# An antibody Fv against a PilZ domain-containing protein

The target was a PilZ domain-containing protein: MAAPKKRETRKSMKQPAWITLEGGFAVRHCLVQDISTAGAKLTLQDAAALPATIRLAFARDARTGRLCQVVWRRGASVGVKFIGK

The starting Fv, with heavy (H:) and light (L:) chains each numbered sequentially: VH: EVQLVQSGAEVKKPGESLRISCKGSGYTFTLVFIEWVRQMPGKGLEWMGDIYPYLSVITYSPSFQGHVTISADKSISTAYLQWSSLKASDTAMYYCARNGDDTTNVFAYWGQGTLVTVSS VL: DIVMTQTPLSLPVTPGEPASISCKSSQSLYFEQIGINQLTWYLQKPGQSPQLLIYWASTRASGVPDRFSGSGSGTDFTLKISRVEAEDVGVYYCQNSLYDPYTFGQGTKLEIK

This is the structural model for those sequences.
Amino acid sequence: MAAPKKRETRKSMKQPAWITLEGGFAVRHCLVQDISTAGAKLTLQDAAALPATIRLAFARDARTGRLCQVVWRRGASVGVKFIGK
Amino acid sequence: EVQLVQSGAEVKKPGESLRISCKGSGYTFTLVFIEWVRQMPGKGLEWMGDIYPYLSVITYSPSFQGHVTISADKSISTAYLQWSSLKASDTAMYYCARNGDDTTNVFAYWGQGTLVTVSS
Amino acid sequence: DIVMTQTPLSLPVTPGEPASISCKSSQSLYFEQIGINQLTWYLQKPGQSPQLLIYWASTRASGVPDRFSGSGSGTDFTLKISRVEAEDVGVYYCQNSLYDPYTFGQGTKLEIK
Repeated sequence: MAAPKKRETRKSMKQPAWITLEGGFAVRHCLVQDISTAGAKLTLQDAAALPATIRLAFARDARTGRLCQVVWRRGASVGVKFIGK
Repeated sequence: EVQLVQSGAEVKKPGESLRISCKGSGYTFTLVFIEWVRQMPGKGLEWMGDIYPYLSVITYSPSFQGHVTISADKSISTAYLQWSSLKASDTAMYYCARNGDDTTNVFAYWGQGTLVTVSS
Repeated sequence: DIVMTQTPLSLPVTPGEPASISCKSSQSLYFEQIGINQLTWYLQKPGQSPQLLIYWASTRASGVPDRFSGSGSGTDFTLKISRVEAEDVGVYYCQNSLYDPYTFGQGTKLEIK
């Protein structure tokens, strides 16, 4: 089999979410535009300033979030993949 | 107290333009979705689309994509639904709604509705 | 689009008797990331705007009497009224609250016999 070109099936949704940066001092509001078992597309203000590793939570308590790696950025949008819990 | 107050009833002719409004108060307007719902006479509820003003994200139901325009003016906490050219089939009650404080896509608060009548 | 199918579409009820409304979705409404079913119920009383009754399949909205209960998961959901009162008349809608477009069921008209 050649390189896996098939993307994970993405389910379109609009889910408010919160990004916690390393150190835990900043919580940034974002919108989850779609999600799969492997990752998500996020929309947020100042997406270009986002560090490469973030924690994404679906409740205001960031301790419930998932560890993510930023894999692409385009305008106000960011693609992430889930890399841990 | 959360309130959504919609603009008054409209009587229009086919081909005319129209913009109706939904003014929010008692909450932070930018941090919620404002939803638009159509109810044709004697029929059920139809989700038309929404706007998230904080991020300027607008989503349309496929059935309404290209037929209406959703927008907002954050400075006056108001969302809009607009037609460039009305049809008789646009005759309906139009509601705005917003999500609950910690809920997504749960329409916890509703405006009073705007009746739009399009007839010759 | 997720199709939401309600049964029955018309529900005449004697006051004081129970009522039950079924809602089936064409796809699961379970959101794994937070462990909830994103299914919502509304009531539209005659001449009024819709009002929220139940969210997350089983959580009553503020001010909703405890005679209203929601249950179910995945694709099958039920709204129950333990003892119907005259003020409960109107049209009940279920809604997919997980995936856009956020489609409604056809509505169930509850009437007093």

All structures and outcomes here came from computational prediction, and none was tested by experiment.

## Tyrosines of CDR-H2 and CDR-L3

The first round made H:Y52F, which impaired predicted binding. The substitution removed a hydroxyl from CDR-H2, but neither design could be placed reliably on the target, so no contact explained the loss. The starting design remained the current lead.

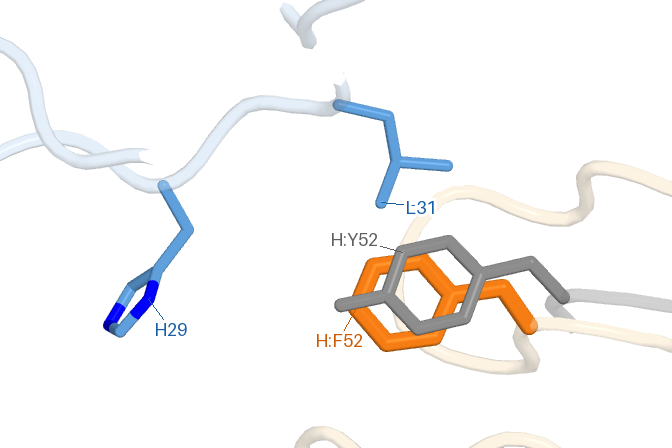
H:Y52F near target H29 and L31, with the old side chain in gray, the new one in orange and target residues in blue. Only one of the repeated predictions is pictured each time, with dashes for its possible hydrogen bonds; only those that persist from model to model count as bonds in the text.

After L:Y99W, the binder was predicted to hold the target more tightly, and this variant became the current lead. A well-defined complex appeared, with the CDR-L3 tryptophan against target K11, M13 and I35. Its broad indole ring probably covered these aliphatic surfaces better than tyrosine could.

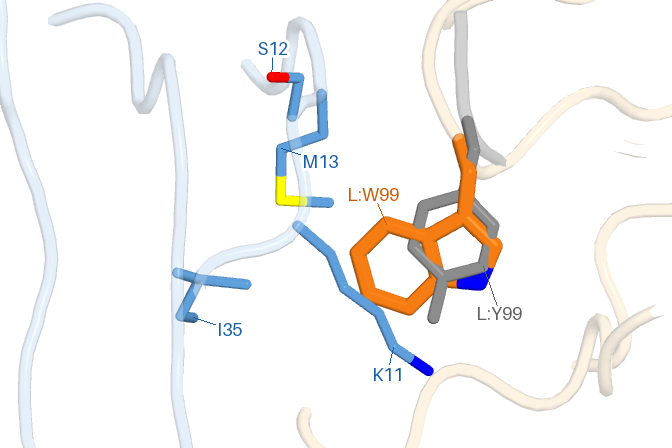
L:Y99W with target K11, S12, M13 and I35.

The modelled interaction of the H:F33Q+H:Y52N variant lost strength against the current lead. H:F33 in CDR-H1 had rested on target K14, P16 and L31, while H:Y52 had both packed against and hydrogen-bonded to target H29. Replacing both rings with amides left the binding mode uncertain, and the blame could not be divided between them.

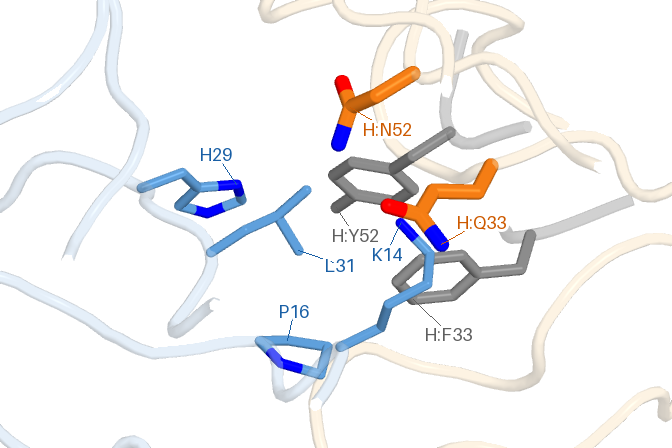
H:F33Q+H:Y52N with target K14, P16, H29 and L31.

Predicted binding with H:Y52Q worsened sharply, and no dependable placement emerged. Glutamine could in principle still hydrogen-bond to target H29, but it lacked a ring to lay against it. Since phenylalanine had also fared worse in the starting design, the position seemed to favor ring and hydroxyl together.

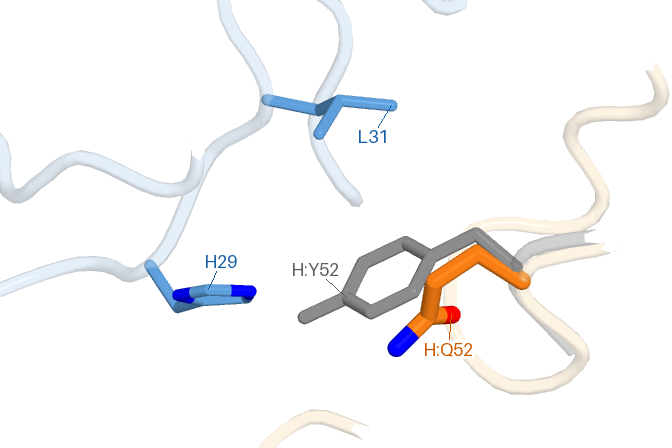
H:Y52Q laid onto the earlier design's pose, with target H29 and L31.

## Side chains along CDR-L1 and CDR-H2

The next round brought L:Q33S, which weakened predicted binding. The CDR-L1 glutamine had lain against target I35 and F58, whereas the serine variant could not be positioned with confidence. Serine was probably too short to reach that hydrophobic pair.

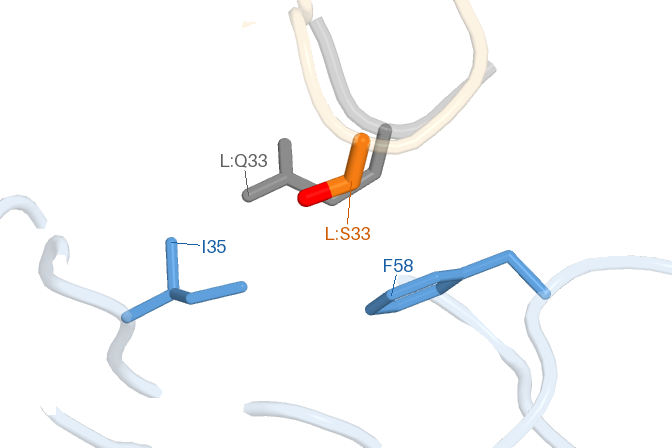
L:Q33S with target I35 and F58.

After H:L55D, the binder was expected to grip the target far more loosely. The leucine had packed against target C30, T43 and L44, and without it the complex became ill-defined. A carboxylate on this largely uncharged surface would likely have shed water with little compensation.

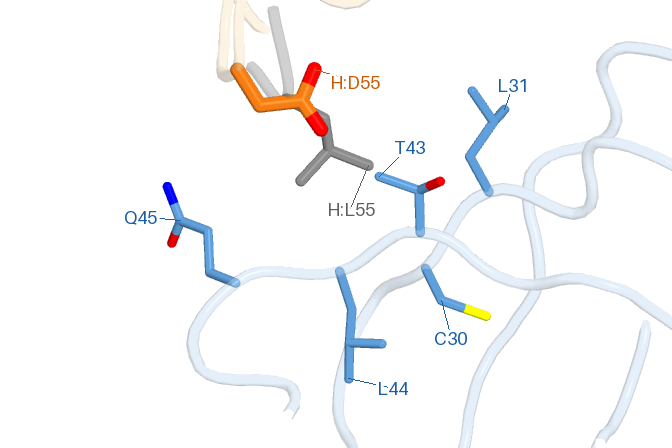
H:L55D laid onto the earlier design's pose, with target C30, L31, T43, L44 and Q45.

## The tips of CDR-H2 and CDR-L3

The H:Y54G+L:L98E variant lost much of the current lead's predicted strength. H:Y54 had packed against target H29 and Q45 and hydrogen-bonded to Q45, while L:L98 had only grazed target S12 and M13. Deleting one side chain and charging the other left no reliable complex, and this round alone could not separate the causes.

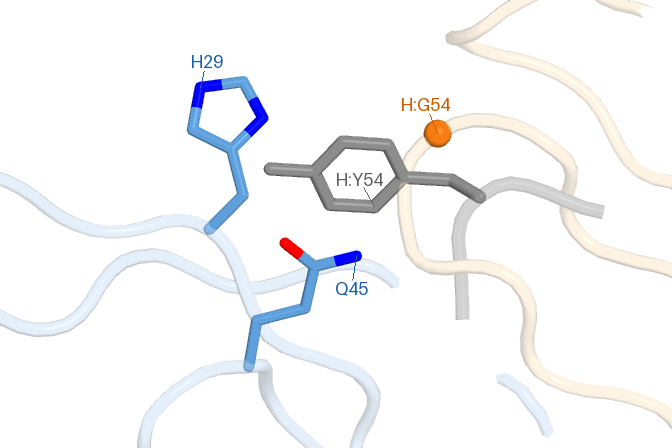
H:Y54G with target H29 and Q45.

Computed binding with L:L98E alone also worsened greatly, again without a settled placement. The leucine's faint contacts did not explain so large a loss, although the glutamate may have disturbed the loop carrying L:W99. This substitution could have accounted for the preceding result, leaving the cost of H:Y54G unknown.

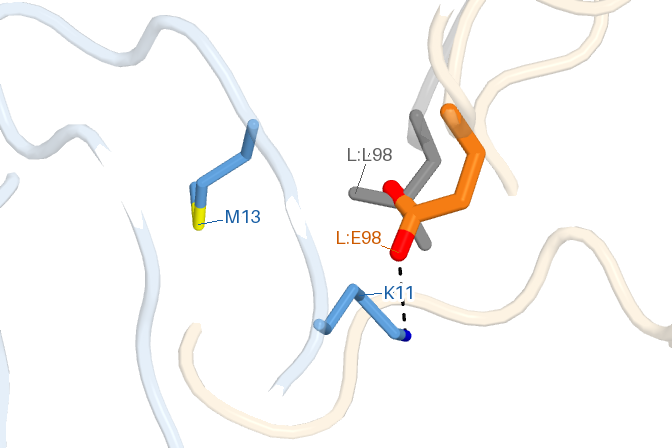
L:L98E with target K11 and M13.

## Nonpolar contacts at target L31 and M13

H:V57S, in CDR-H2, severely impaired predicted binding. The valine had touched target L31, and the serine variant had no clear binding mode. A small hydroxyl-bearing side chain was presumably a poor partner for that leucine.

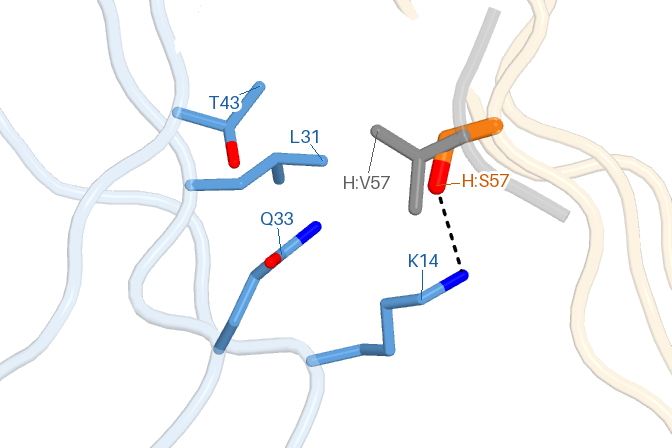
H:V57S with target K14, L31, Q33 and T43.

After H:F33N+L:F31W, the binder's predicted hold was far looser, and its position became uncertain. H:F33 had covered target K14, P16 and L31, and L:F31 in CDR-L1 had met target M13, Q15 and F58. Lost nonpolar surface at the first position, crowding at the second, or both could have been responsible. The current lead still carried only L:Y99W.

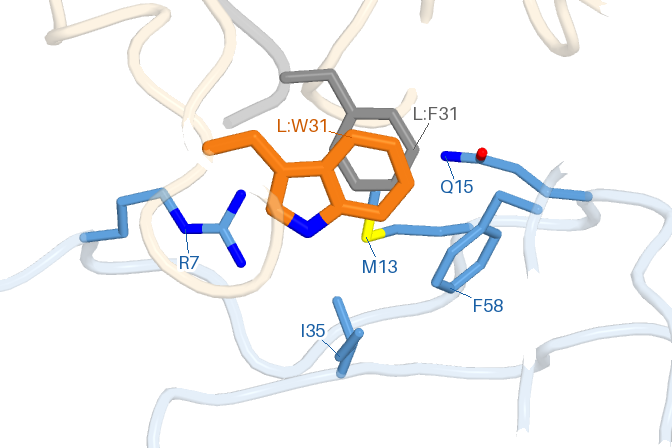
L:F31W with target R7, M13, Q15, I35 and F58.

## The target's S12 loop and F58 patch

The modelled interaction of the L:D100N variant gained strength, making it the current lead. The CDR-L3 aspartate had packed against target S12 and formed a backbone-to-backbone hydrogen bond with it. Asparagine kept both and added another hydrogen bond to S12, plausibly because its amide could donate as well as accept.

The surroundings shifted too. Target K14 gained a salt bridge with H:E35, packing with H:T104 and a hydrogen bond with H:N105, while H:F33 slipped off target P16 and L:Q33 off target I35. The benefit may therefore have been partly indirect.

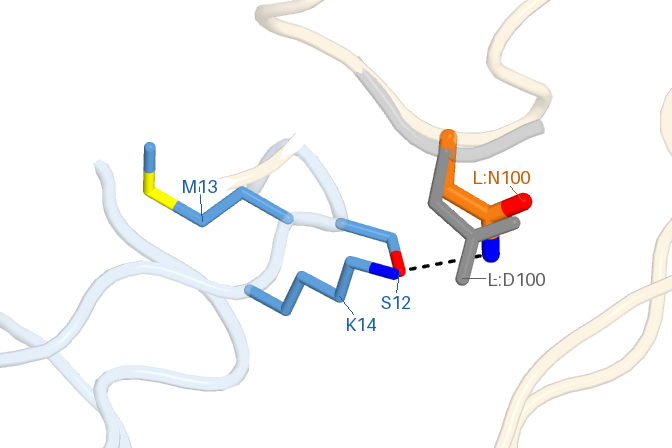
L:D100N with target S12, M13 and K14.

Predicted binding with L:Q33F+L:I34T improved, and both substitutions entered the current lead. L:Q33 had by then touched only target F58, but phenylalanine reached target I35, F58, R66 and F82, a largely hydrophobic patch well suited to a ring. L:T34 met F58 as the isoleucine had. Elsewhere, H:F33 regained target P16 and H:V57 lost target T43. The new ring was the likelier source of the gain, though the pair was not separated.

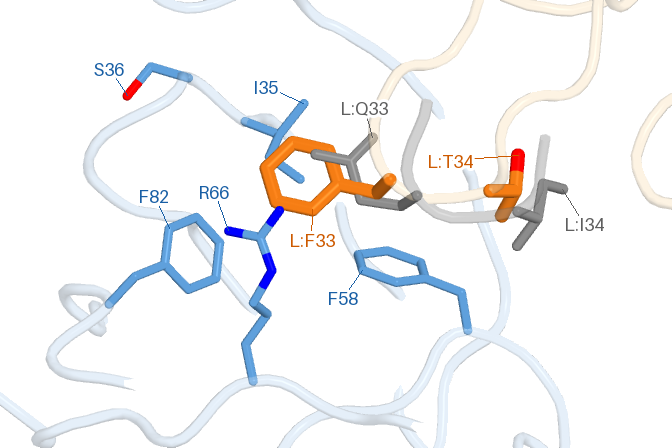
L:Q33F+L:I34T with target I35, S36, F58, R66 and F82.

## Nonpolar side chains of CDR-H1, CDR-L1 and CDR-H2

H:F33E proved highly damaging to predicted binding. The glutamate still touched target K14 and P16 and even formed a salt bridge with K14, but it gave up target L31. H:Y52 picked up L31 while losing its packing on target H29, H:Y54 lost a backbone hydrogen bond to target Q45, and H:N105 stopped packing on K14. The ion pair apparently could not repay the loss of the ring and the disturbance around it.

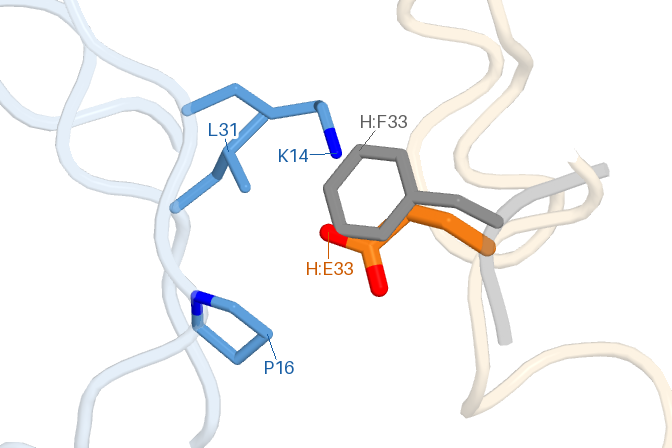
H:F33E with target K14, P16 and L31.

After L:F33L, the binder was predicted to hold on more loosely than the current lead. Leucine retained target F58 but no longer reached target I35, R66 or F82. Hydrophobicity alone seemed insufficient here, since spanning the patch apparently took the reach and flat face of phenylalanine.

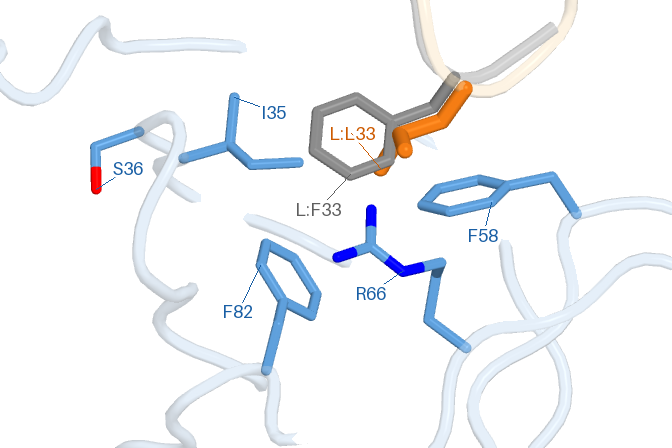
L:F33L with target I35, S36, F58, R66 and F82.

The H:L55V variant lost strength in the modelled interaction. Valine met target T43 and L44 just as leucine had, so the contacts did not explain the difference. The shorter, beta-branched side chain may have fitted less snugly.

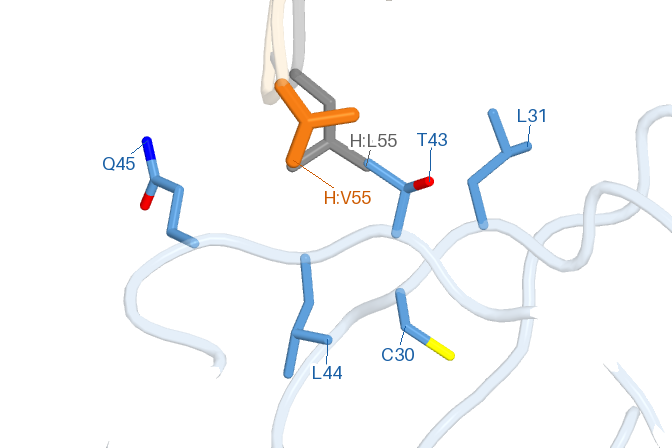
H:L55V with target C30, L31, T43, L44 and Q45.

## CDR-L3 at target K14

Computed binding with L:Y102D improved, and the variant became the current lead. The tyrosine had packed against target K14 and hydrogen-bonded to its backbone, whereas aspartate formed a salt bridge with it. L:N100 also gained contact with target M13, while H:Y54 lost its backbone hydrogen bond to target Q45. Unlike H:F33E, this substitution paired a charge with K14 while sparing the ring on target P16 and L31, which may explain their opposite outcomes.

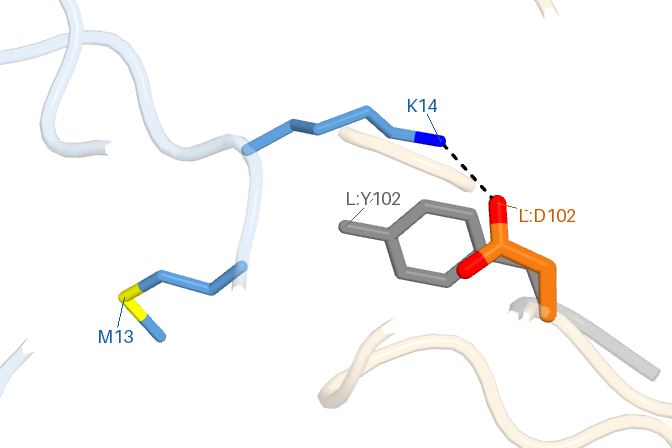
L:Y102D with target M13 and K14.

## The assembled interface

The best design carried L:Q33F+L:I34T+L:Y99W+L:D100N+L:Y102D and an unchanged heavy chain. It had a confidently modelled interface and was predicted to bind far better than the starting design.

Its sequence was: VH: EVQLVQSGAEVKKPGESLRISCKGSGYTFTLVFIEWVRQMPGKGLEWMGDIYPYLSVITYSPSFQGHVTISADKSISTAYLQWSSLKASDTAMYYCARNGDDTTNVFAYWGQGTLVTVSS VL: DIVMTQTPLSLPVTPGEPASISCKSSQSLYFEFTGINQLTWYLQKPGQSPQLLIYWASTRASGVPDRFSGSGSGTDFTLKISRVEAEDVGVYYCQNSLWNPDTFGQGTKLEIK

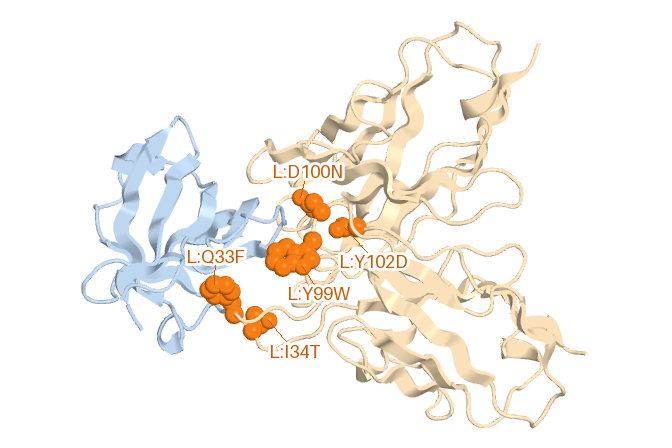
The final complex, with the target in pale blue, the binder in pale orange and side chains differing from the start as orange spheres.

On the light chain, the predictions favored large aromatic side chains over the target's hydrophobic surface. L:W99 covered target K11, M13 and I35, L:F31 met M13, I35 and F58, and L:F33 spanned I35, F58, R66 and F82. Polar recognition centered on the target's K11 to K14 loop, where a neutral amide at L:N100 suited S12 and the carboxylates of L:D102 and H:D50 paired with K14.

On the heavy chain, they favored keeping the ring of H:F33 on target K14, P16 and L31, and tyrosine at H:Y52 for both packing and hydrogen bonding with target H29. H:Y54 served similarly at target Q45, though it was never varied alone. The surface around target L31, T43 and L44 called for aliphatic partners, namely H:L55 and H:V57.

The predictions argued against shrinking L:F33, H:L55 or H:V57, against trading H:Y52 for a ringless amide, and against acids in place of H:F33, H:L55 or L:L98. A salt bridge to target K14 was favored where it left the surrounding hydrophobic packing intact.